Client: The target is a helix-turn-helix domain-containing protein from Staphylococcus chromogenes, possibly just one domain of it: MKLIPNKKEIRKAMIDLDLSYQGLADEVGLSRAYLSRILNDQVPESVAYNVTQALGGGITKYFKAEYTSEEVELFKEFLKSGQKKLKAN

The starting design is a 78-residue minibinder: MKLTKKEKKEKLKKRVVKQLKELFGFHVFDNIDSSDLEEILEDMLDNEDSRFIFKLEVFLEKNPGEVEEILKEVKEED

The two are predicted to dock like this:
Amino acid sequence: MKLIPNKKEIRKAMIDLDLSYQGLADEVGLSRAYLSRILNDQVPESVAYNVTQALGGGITKYFKAEYTSEEVELFKEFLKSGQKKLKAN
Amino acid sequence: MKLTKKEKKEKLKKRVVKQLKELFGFHVFDNIDSSDLEEILEDMLDNEDSRFIFKLEVFLEKNPGEVEEILKEVKEED
Repeated sequence: MKLIPNKKEIRKAMIDLDLSYQGLADEVGLSRAYLSRILNDQVPESVAYNVTQALGGGITKYFKAEYTSEEVELFKEFLKSGQKKLKAN
Repeated sequence: MKLTKKEKKEKLKKRVVKQLKELFGFHVFDNIDSSDLEEILEDMLDNEDSRFIFKLEVFLEKNPGEVEEILKEVKEED
């Protein structure tokens, strides 16, 4: 899974919270320089999660996710298994 | 205070359970109460690692229409 930042939405949330890039970096436990760099490229999953927690809302508000076909098949298998288990109850 | 790996997985699991309850409750089950549904979903997620659970959370949030289509297909196949 690749996580591509939506900088517009991230900036909007930061403005709404009166949060600087330094403030966000402090919240997620990163240097400001590192945070700024990865927000222009791809973001590691743990960082994306922590940024979302700091800004509030859902992770897809701030990041576009790209999945492999293998990952999608795993999600389908999980959902099918869950639906089958719930039917059996 | 630091969160352990187990504690991080538990928080992630609870968020995903909440999303799944809405999806399965909407599509499938008149006769199962919320706590039983939650228990079954938590057991399923206990069998998965935290990386899978995180990816699933993102997928469920990003693709609600696609998730609903998957659940319809599974229901029809059965």

How does it sit?

Consultant: Its first two helices gather Leu20, Phe24, Met44 and Leu45 around the target helix carrying Phe78 and Leu86, which its fourth helix also meets. Its third helix covers target Met1, Tyr67 and Phe75. All structures and binding outcomes here are computed estimates, untested by experiment.

Client: Call the best design so far the parent. Would changing leucine 45 to tyrosine make binding weaker than the parent's, or stronger?

Consultant: Weaker, by prediction. Leu45, in the binder's second helix, rests against target Phe78. The tyrosine variant has no reliable placement, so crowding by the larger ring is only a guess.

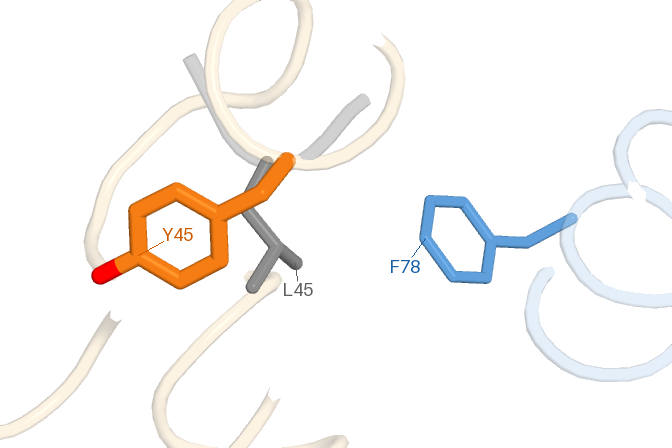
Leucine 45 to tyrosine beside target Phe78, with the old side chain gray, the new one orange and the target blue. Each close-up shows one of several predicted models, with close polar atoms joined by dashes; some don't hold up in repeat predictions, and the text doesn't count them.

Client: Is changing isoleucine 40 to valine, phenylalanine 59 to methionine and lysine 62 to glutamine bad news?

Consultant: No, good news: predicted binding rises, and this becomes the parent. Binder position 62 leaves target Thr60 to hydrogen bond with the Ala65 backbone, a job that suits an amide. Binder Met59 keeps target Tyr67 and Phe75, while Val40 trades target Asn89 for Lys85. No single change can claim the gain.

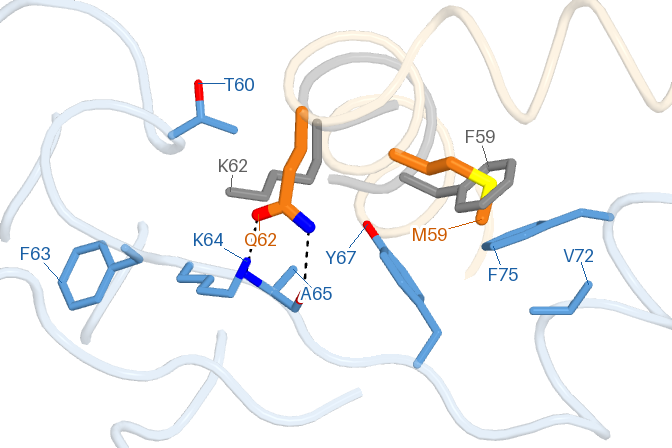
Lysine 62 to glutamine and phenylalanine 59 to methionine, with target Thr60, Ala65, Tyr67 and Phe75.

Client: Leucine 3 to glutamate: keep or toss?

Consultant: Keep; modelled binding improves. This binder loop position had no steady partner, but glutamate lies against target Tyr49 and hydrogen bonds to it. A carboxylate suits a tyrosine hydroxyl, which plausibly explains the gain.

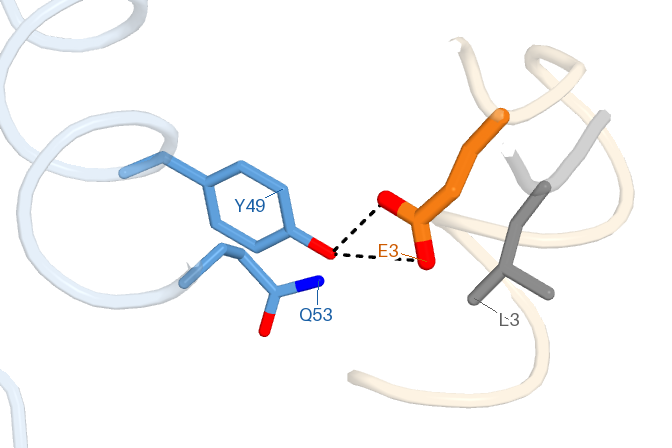
Leucine 3 to glutamate, with target Tyr49 and Gln53.

Client: If we changed methionine 44 to glutamine, would you call the result stronger or weaker?

Consultant: Neither; it is predicted to be comparable, so the parent stays. In the second helix, methionine touches target Phe78, Gly82 and Lys85. Glutamine keeps only Phe78 but bonds to its backbone, perhaps an even trade.

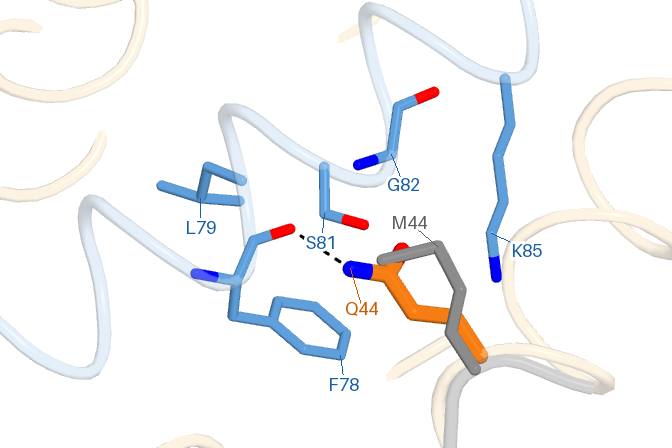
Methionine 44 to glutamine, with target Phe78, Gly82 and Lys85.

Client: Would the valine 74 to glutamine variant bind more weakly or more strongly?

Consultant: Probably neither; the predictions are roughly equal. Either side chain reaches from the fourth helix to target Lys80 and Gln83. Valine stays.

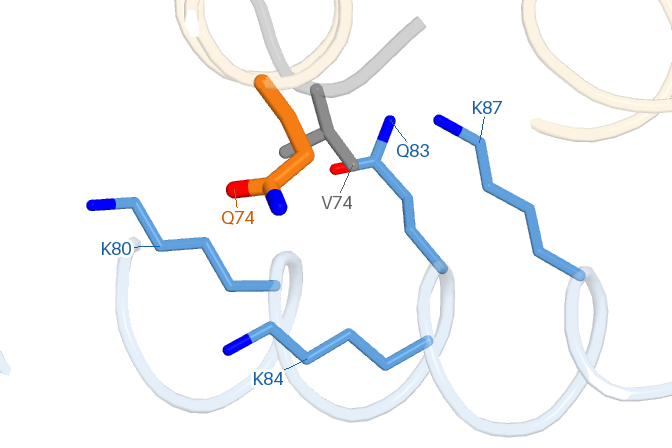
Valine 74 to glutamine, with target Lys80 and Gln83.

Client: Is it bad news to change glutamate 3 to tyrosine, glutamate 48 to arginine and phenylalanine 52 to methionine?

Consultant: Yes, predicted binding suffers. Binder position 3 loses target Tyr49. Binder Phe52 lay against target Leu74, Phe75 and Phe78, whereas methionine only grazes Leu74. Arginine keeps glutamate's contact with target Phe78. Either loss could matter.

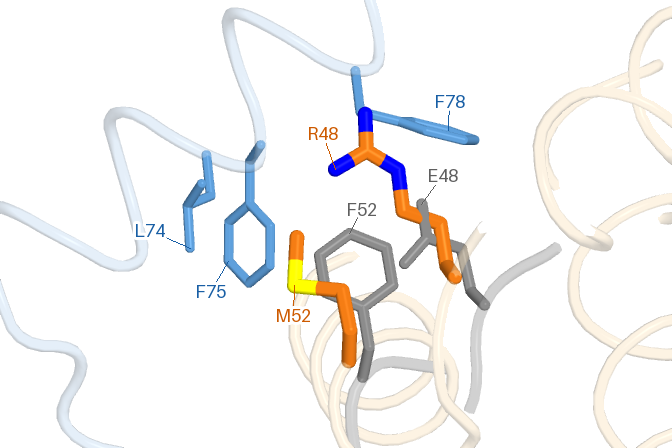
Phenylalanine 52 to methionine and glutamate 48 to arginine, with target Leu74, Phe75 and Phe78.

Client: Methionine 44 to glutamine, lysine 55 to arginine and methionine 59 to phenylalanine: keep or toss?

Consultant: Either; computed binding is about the same, and the parent stands. Arginine preserves lysine's salt bridges to target Glu45 and Glu71, phenylalanine retains target Tyr67 and Phe75, and glutamine bonds to the target backbone at Phe78 and Gly82.

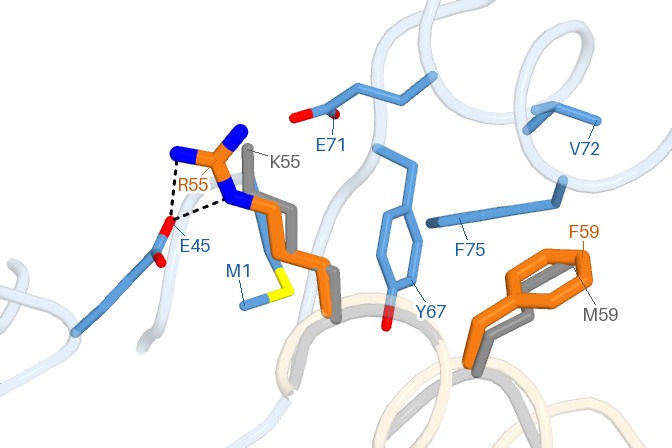
Lysine 55 to arginine and methionine 59 to phenylalanine, with target Glu45, Tyr67, Glu71 and Phe75.

Client: With valine 28 to serine, phenylalanine 29 to asparagine and lysine 55 to serine, is the binder stronger or weaker?

Consultant: Weaker, in the model. Binder positions 28 and 29 let go of the target's Gln83, Leu86 and Lys87 patch, and the short, uncharged Ser55 cannot form lysine's salt bridges. The costs cannot be separated here.

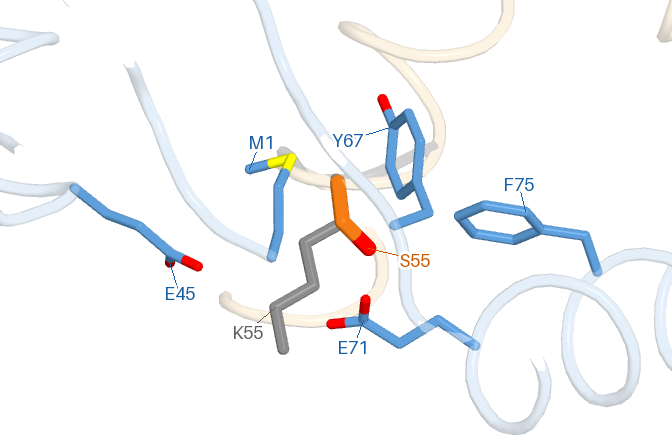
Lysine 55 to serine, with target Met1, Glu45, Glu71 and Phe75.

Client: Would lysine 75 to isoleucine leave binding weaker than the parent's, or stronger?

Consultant: Stronger, the prediction says, so it carries forward. Both side chains merely brush target Gln83, so direct contact doesn't explain it. Nearby, binder Glu77 gains a salt bridge to target Lys76 and binder Asp78 a hydrogen bond to target Gln83, suggesting the fourth helix settles differently.

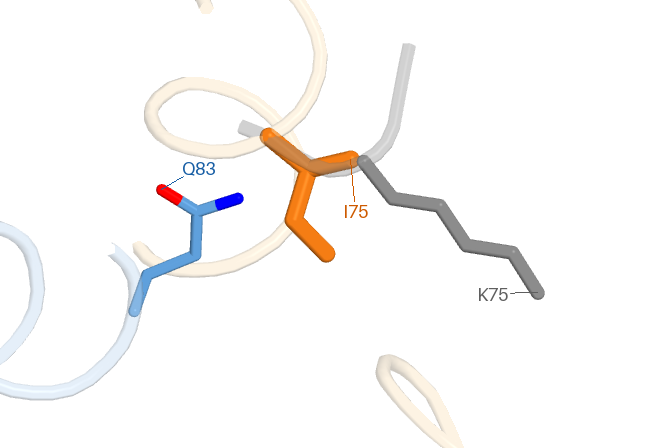
Lysine 75 to isoleucine, with target Gln83.

Client: On this parent, is methionine 44 to glutamine bad news?

Consultant: No, the predicted effect is neutral. Glutamine again gives up target Gly82 and Lys85 for a bond to the Phe78 backbone, now also touching Ser81. Methionine stays.

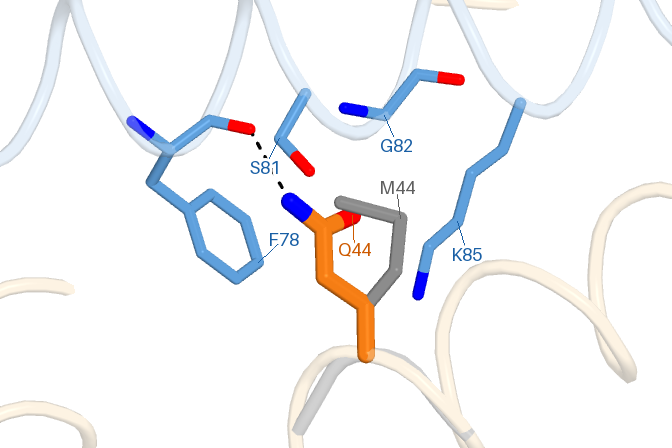
Methionine 44 to glutamine, with target Phe78, Ser81, Gly82 and Lys85.

Client: Leucine 41 to phenylalanine, glutamate 48 to methionine and lysine 55 to serine: keep or toss?

Consultant: Either; expected binding holds level, so the parent remains. Serine forfeits the bridges to target Glu45 and Glu71, while phenylalanine newly reaches target Phe78 and Gly82, and methionine maintains contact with Phe78. Added nonpolar contact may offset the lost charge pairing.

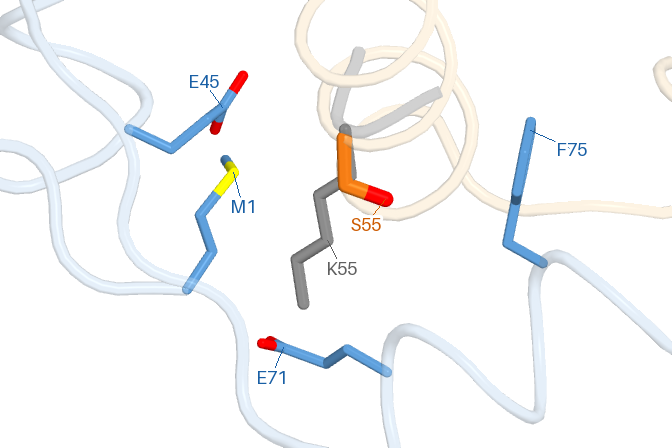
Lysine 55 to serine, with target Met1, Glu45, Glu71 and Phe75.

Client: If methionine 59 to phenylalanine were made alone, would you call the result stronger or weaker?

Consultant: Much weaker, by prediction. This third-helix position still meets target Tyr67 and Phe75, so its own contacts don't explain the drop. Elsewhere, binder Val74 and Glu77 lose target Lys76. The rigid ring may shift the binder, though it was tolerated alongside other changes on an earlier parent.

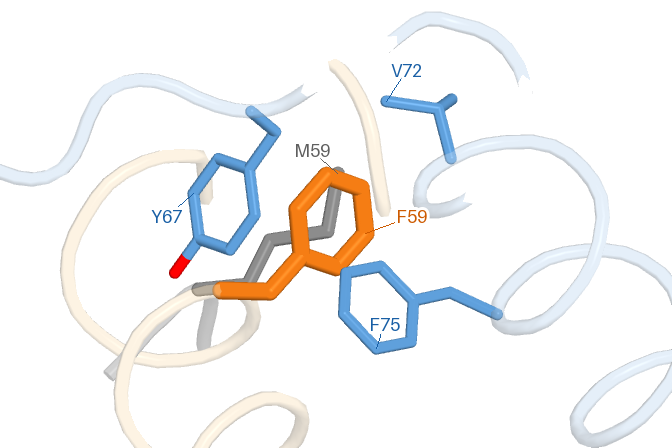
Methionine 59 to phenylalanine, with target Tyr67, Val72 and Phe75.

Client: Would a variant with lysine 8 to isoleucine, methionine 44 to glutamine and methionine 59 to phenylalanine bind more weakly or more strongly?

Consultant: More weakly, the model suggests. The new residues keep target Tyr49, Phe78 and Tyr67 respectively, but binder Leu20 slips from target Phe78 to Leu79, and binder Phe24 loses target Leu79 and Gly82. Binder Phe59 is a suspect, given its result alone.

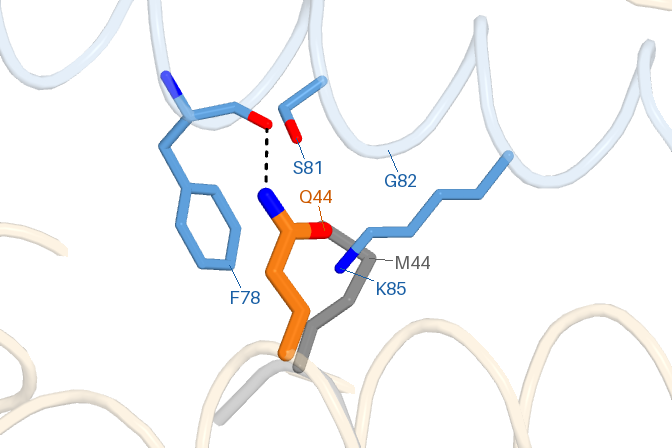
Methionine 44 to glutamine, with target Phe78, Ser81, Gly82 and Lys85.

Client: Are valine 28 to methionine, aspartate 43 to glutamate and phenylalanine 52 to leucine bad news?

Consultant: No, predicted binding rises, and all three join the parent. Valine touched only target Gln83; the longer methionine extends from the first helix to target Leu86 and Lys87 too. Binder Glu43 has no steady partner, and Leu52 only skims target Leu74, so the ring there appears dispensable. Methionine's reach is a plausible cause, but it isn't isolated.

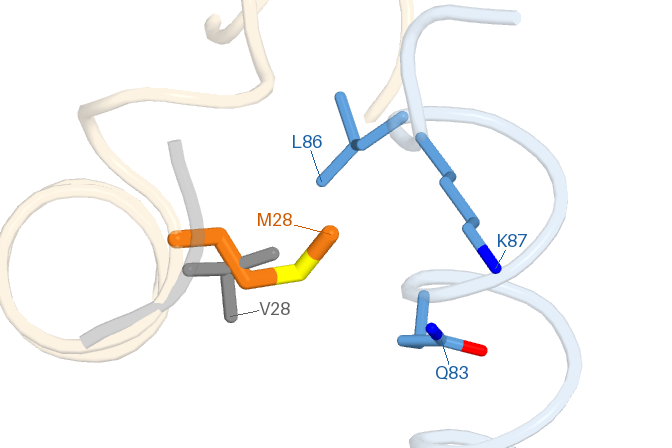
Valine 28 to methionine, with target Gln83, Leu86 and Lys87.

Client: Leucine 45 to valine, methionine 59 to arginine and isoleucine 70 to alanine: keep or toss?

Consultant: Toss; modelled binding worsens sharply. The shorter valine scarcely reaches target Phe78, and alanine loses target Lys76 and nearly loses Leu79. Arginine keeps target Tyr67 and Phe75 but brings charge among their rings. Binder Glu3 also loses target Tyr49. Thinner hydrophobic contact probably contributes.

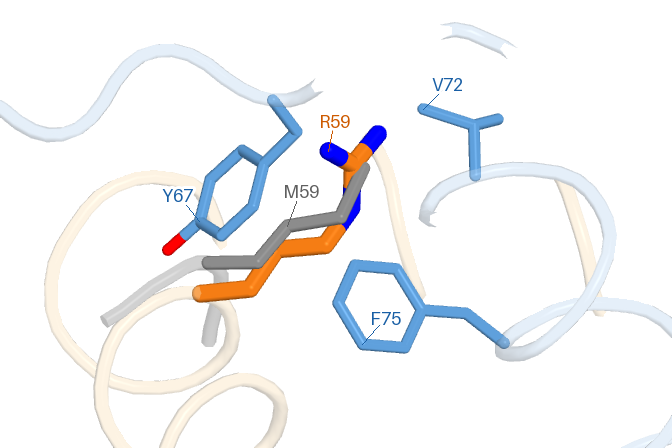
Methionine 59 to arginine, with target Tyr67, Val72 and Phe75.

Client: If methionine 44 to glutamine were made on the present parent, would it be stronger or weaker?

Consultant: Weaker, as computed. Glutamine bonds to the target's Phe78 backbone but gives up Ser81, Gly82 and Lys85. This time binder Phe24 also loses target Gly82, Gln83 and Leu86, which may be why a previously neutral change now costs something.

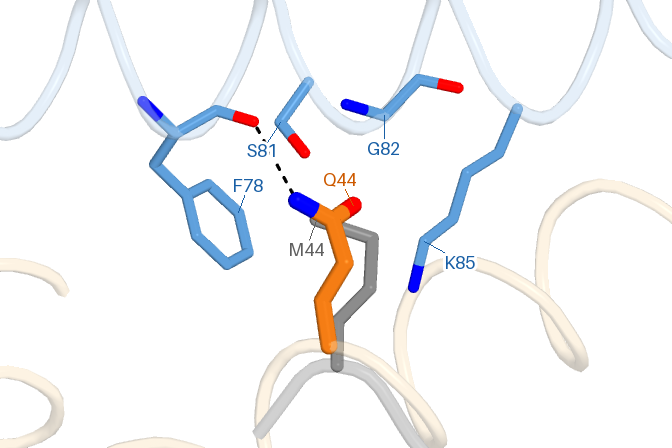
Methionine 44 to glutamine, with target Phe78, Ser81, Gly82 and Lys85.

Client: Would glutamate 3 to lysine make binding weaker or stronger?

Consultant: Far weaker, according to the prediction. Lysine cannot accept a hydrogen bond as glutamate can, and contact with target Tyr49 disappears. Binder Asp78 also loses its salt bridge to target Lys87. Leucine and tyrosine missed Tyr49 too, supporting the idea that glutamate anchors this loop.

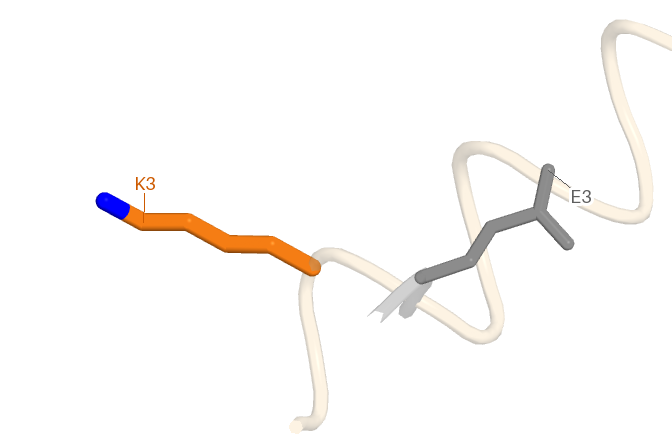
Glutamate 3 to lysine, with the old binder laid onto the new pose and no target residue close enough to draw.

Client: Is aspartate 36 to lysine bad news?

Consultant: No, it's neutral news for predicted binding, and the parent stays. Aspartate in this second-helix position has no steady target contact and lysine only grazes target Leu86, so the charge probably matters little.

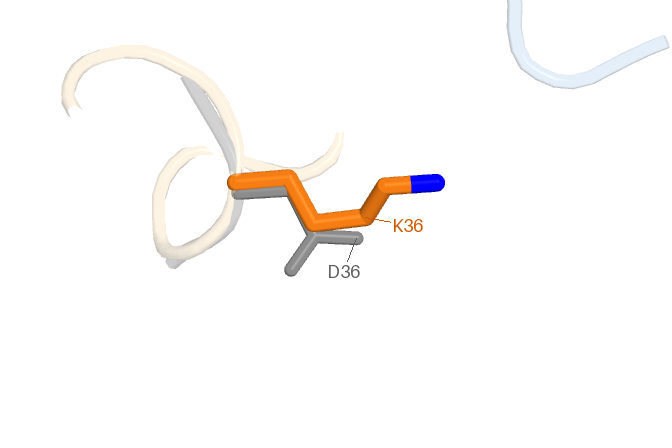
Aspartate 36 to lysine, with no target residue close enough to draw.

Client: Methionine 28 to asparagine, isoleucine 32 to valine and isoleucine 75 to glutamine: keep or toss?

Consultant: Toss; expected binding falls steeply. Asparagine abandons target Gln83, Leu86 and Lys87, while valine keeps Leu86 and glutamine stays at the fringe of Gln83. As with serine, a small polar residue at binder position 28 loses its hold, though removing the previously helpful Ile75 could also matter.

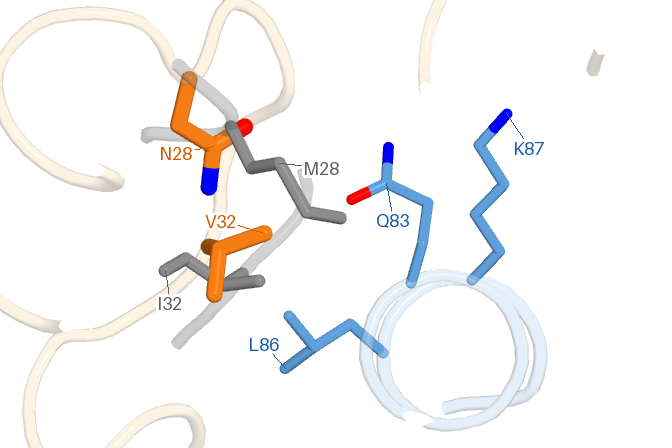
Methionine 28 to asparagine and isoleucine 32 to valine, with target Gln83, Leu86 and Lys87.

Client: Which design comes out best?

Consultant: The current parent, which has a confidently modelled interface and is predicted to bind far better than the start. It carries Glu3, Met28, Val40, Glu43, Leu52, Met59, Gln62 and Ile75: MKETKKEKKEKLKKRVVKQLKELFGFHMFDNIDSSDLEEVLEEMLDNEDSRLIFKLEVMLEQNPGEVEEILKEVIEED

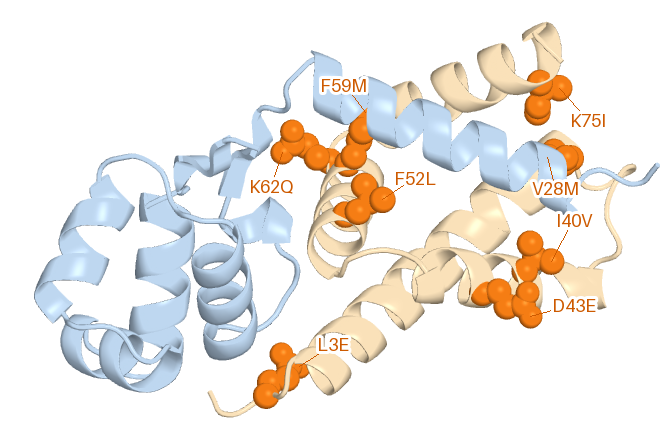
The whole final complex, with the target pale blue, the binder pale orange and side chains that differ from the start as orange spheres.

Client: So what does this target want from a binder?

Consultant: The predictions favor hydrophobic cover over target Phe75, Phe78, Leu79 and Leu86, supplied by binder Leu20, Phe24, Met28, Met44, Leu45, Leu56 and Ile70, with flexible Met59 beside target Tyr67. Polar partners surround that core: binder Glu3 for target Tyr49, binder Gln62 for the target's Ala65 backbone, and an acidic binder tail for target Lys76 and Lys87. A positive residue at binder position 55 pairs with target Glu45 and Glu71, though its loss can apparently be offset. Isoleucine is favored at binder position 75 despite little direct contact.

In the binder, the predictions argue against lysine at 3, tyrosine at 45 and, depending on the parent, phenylalanine at 59 or glutamine at 44. Less certainly, since these came with other changes, they discourage small polar residues at 28, charge at 59 and shorter side chains at 45 and 70.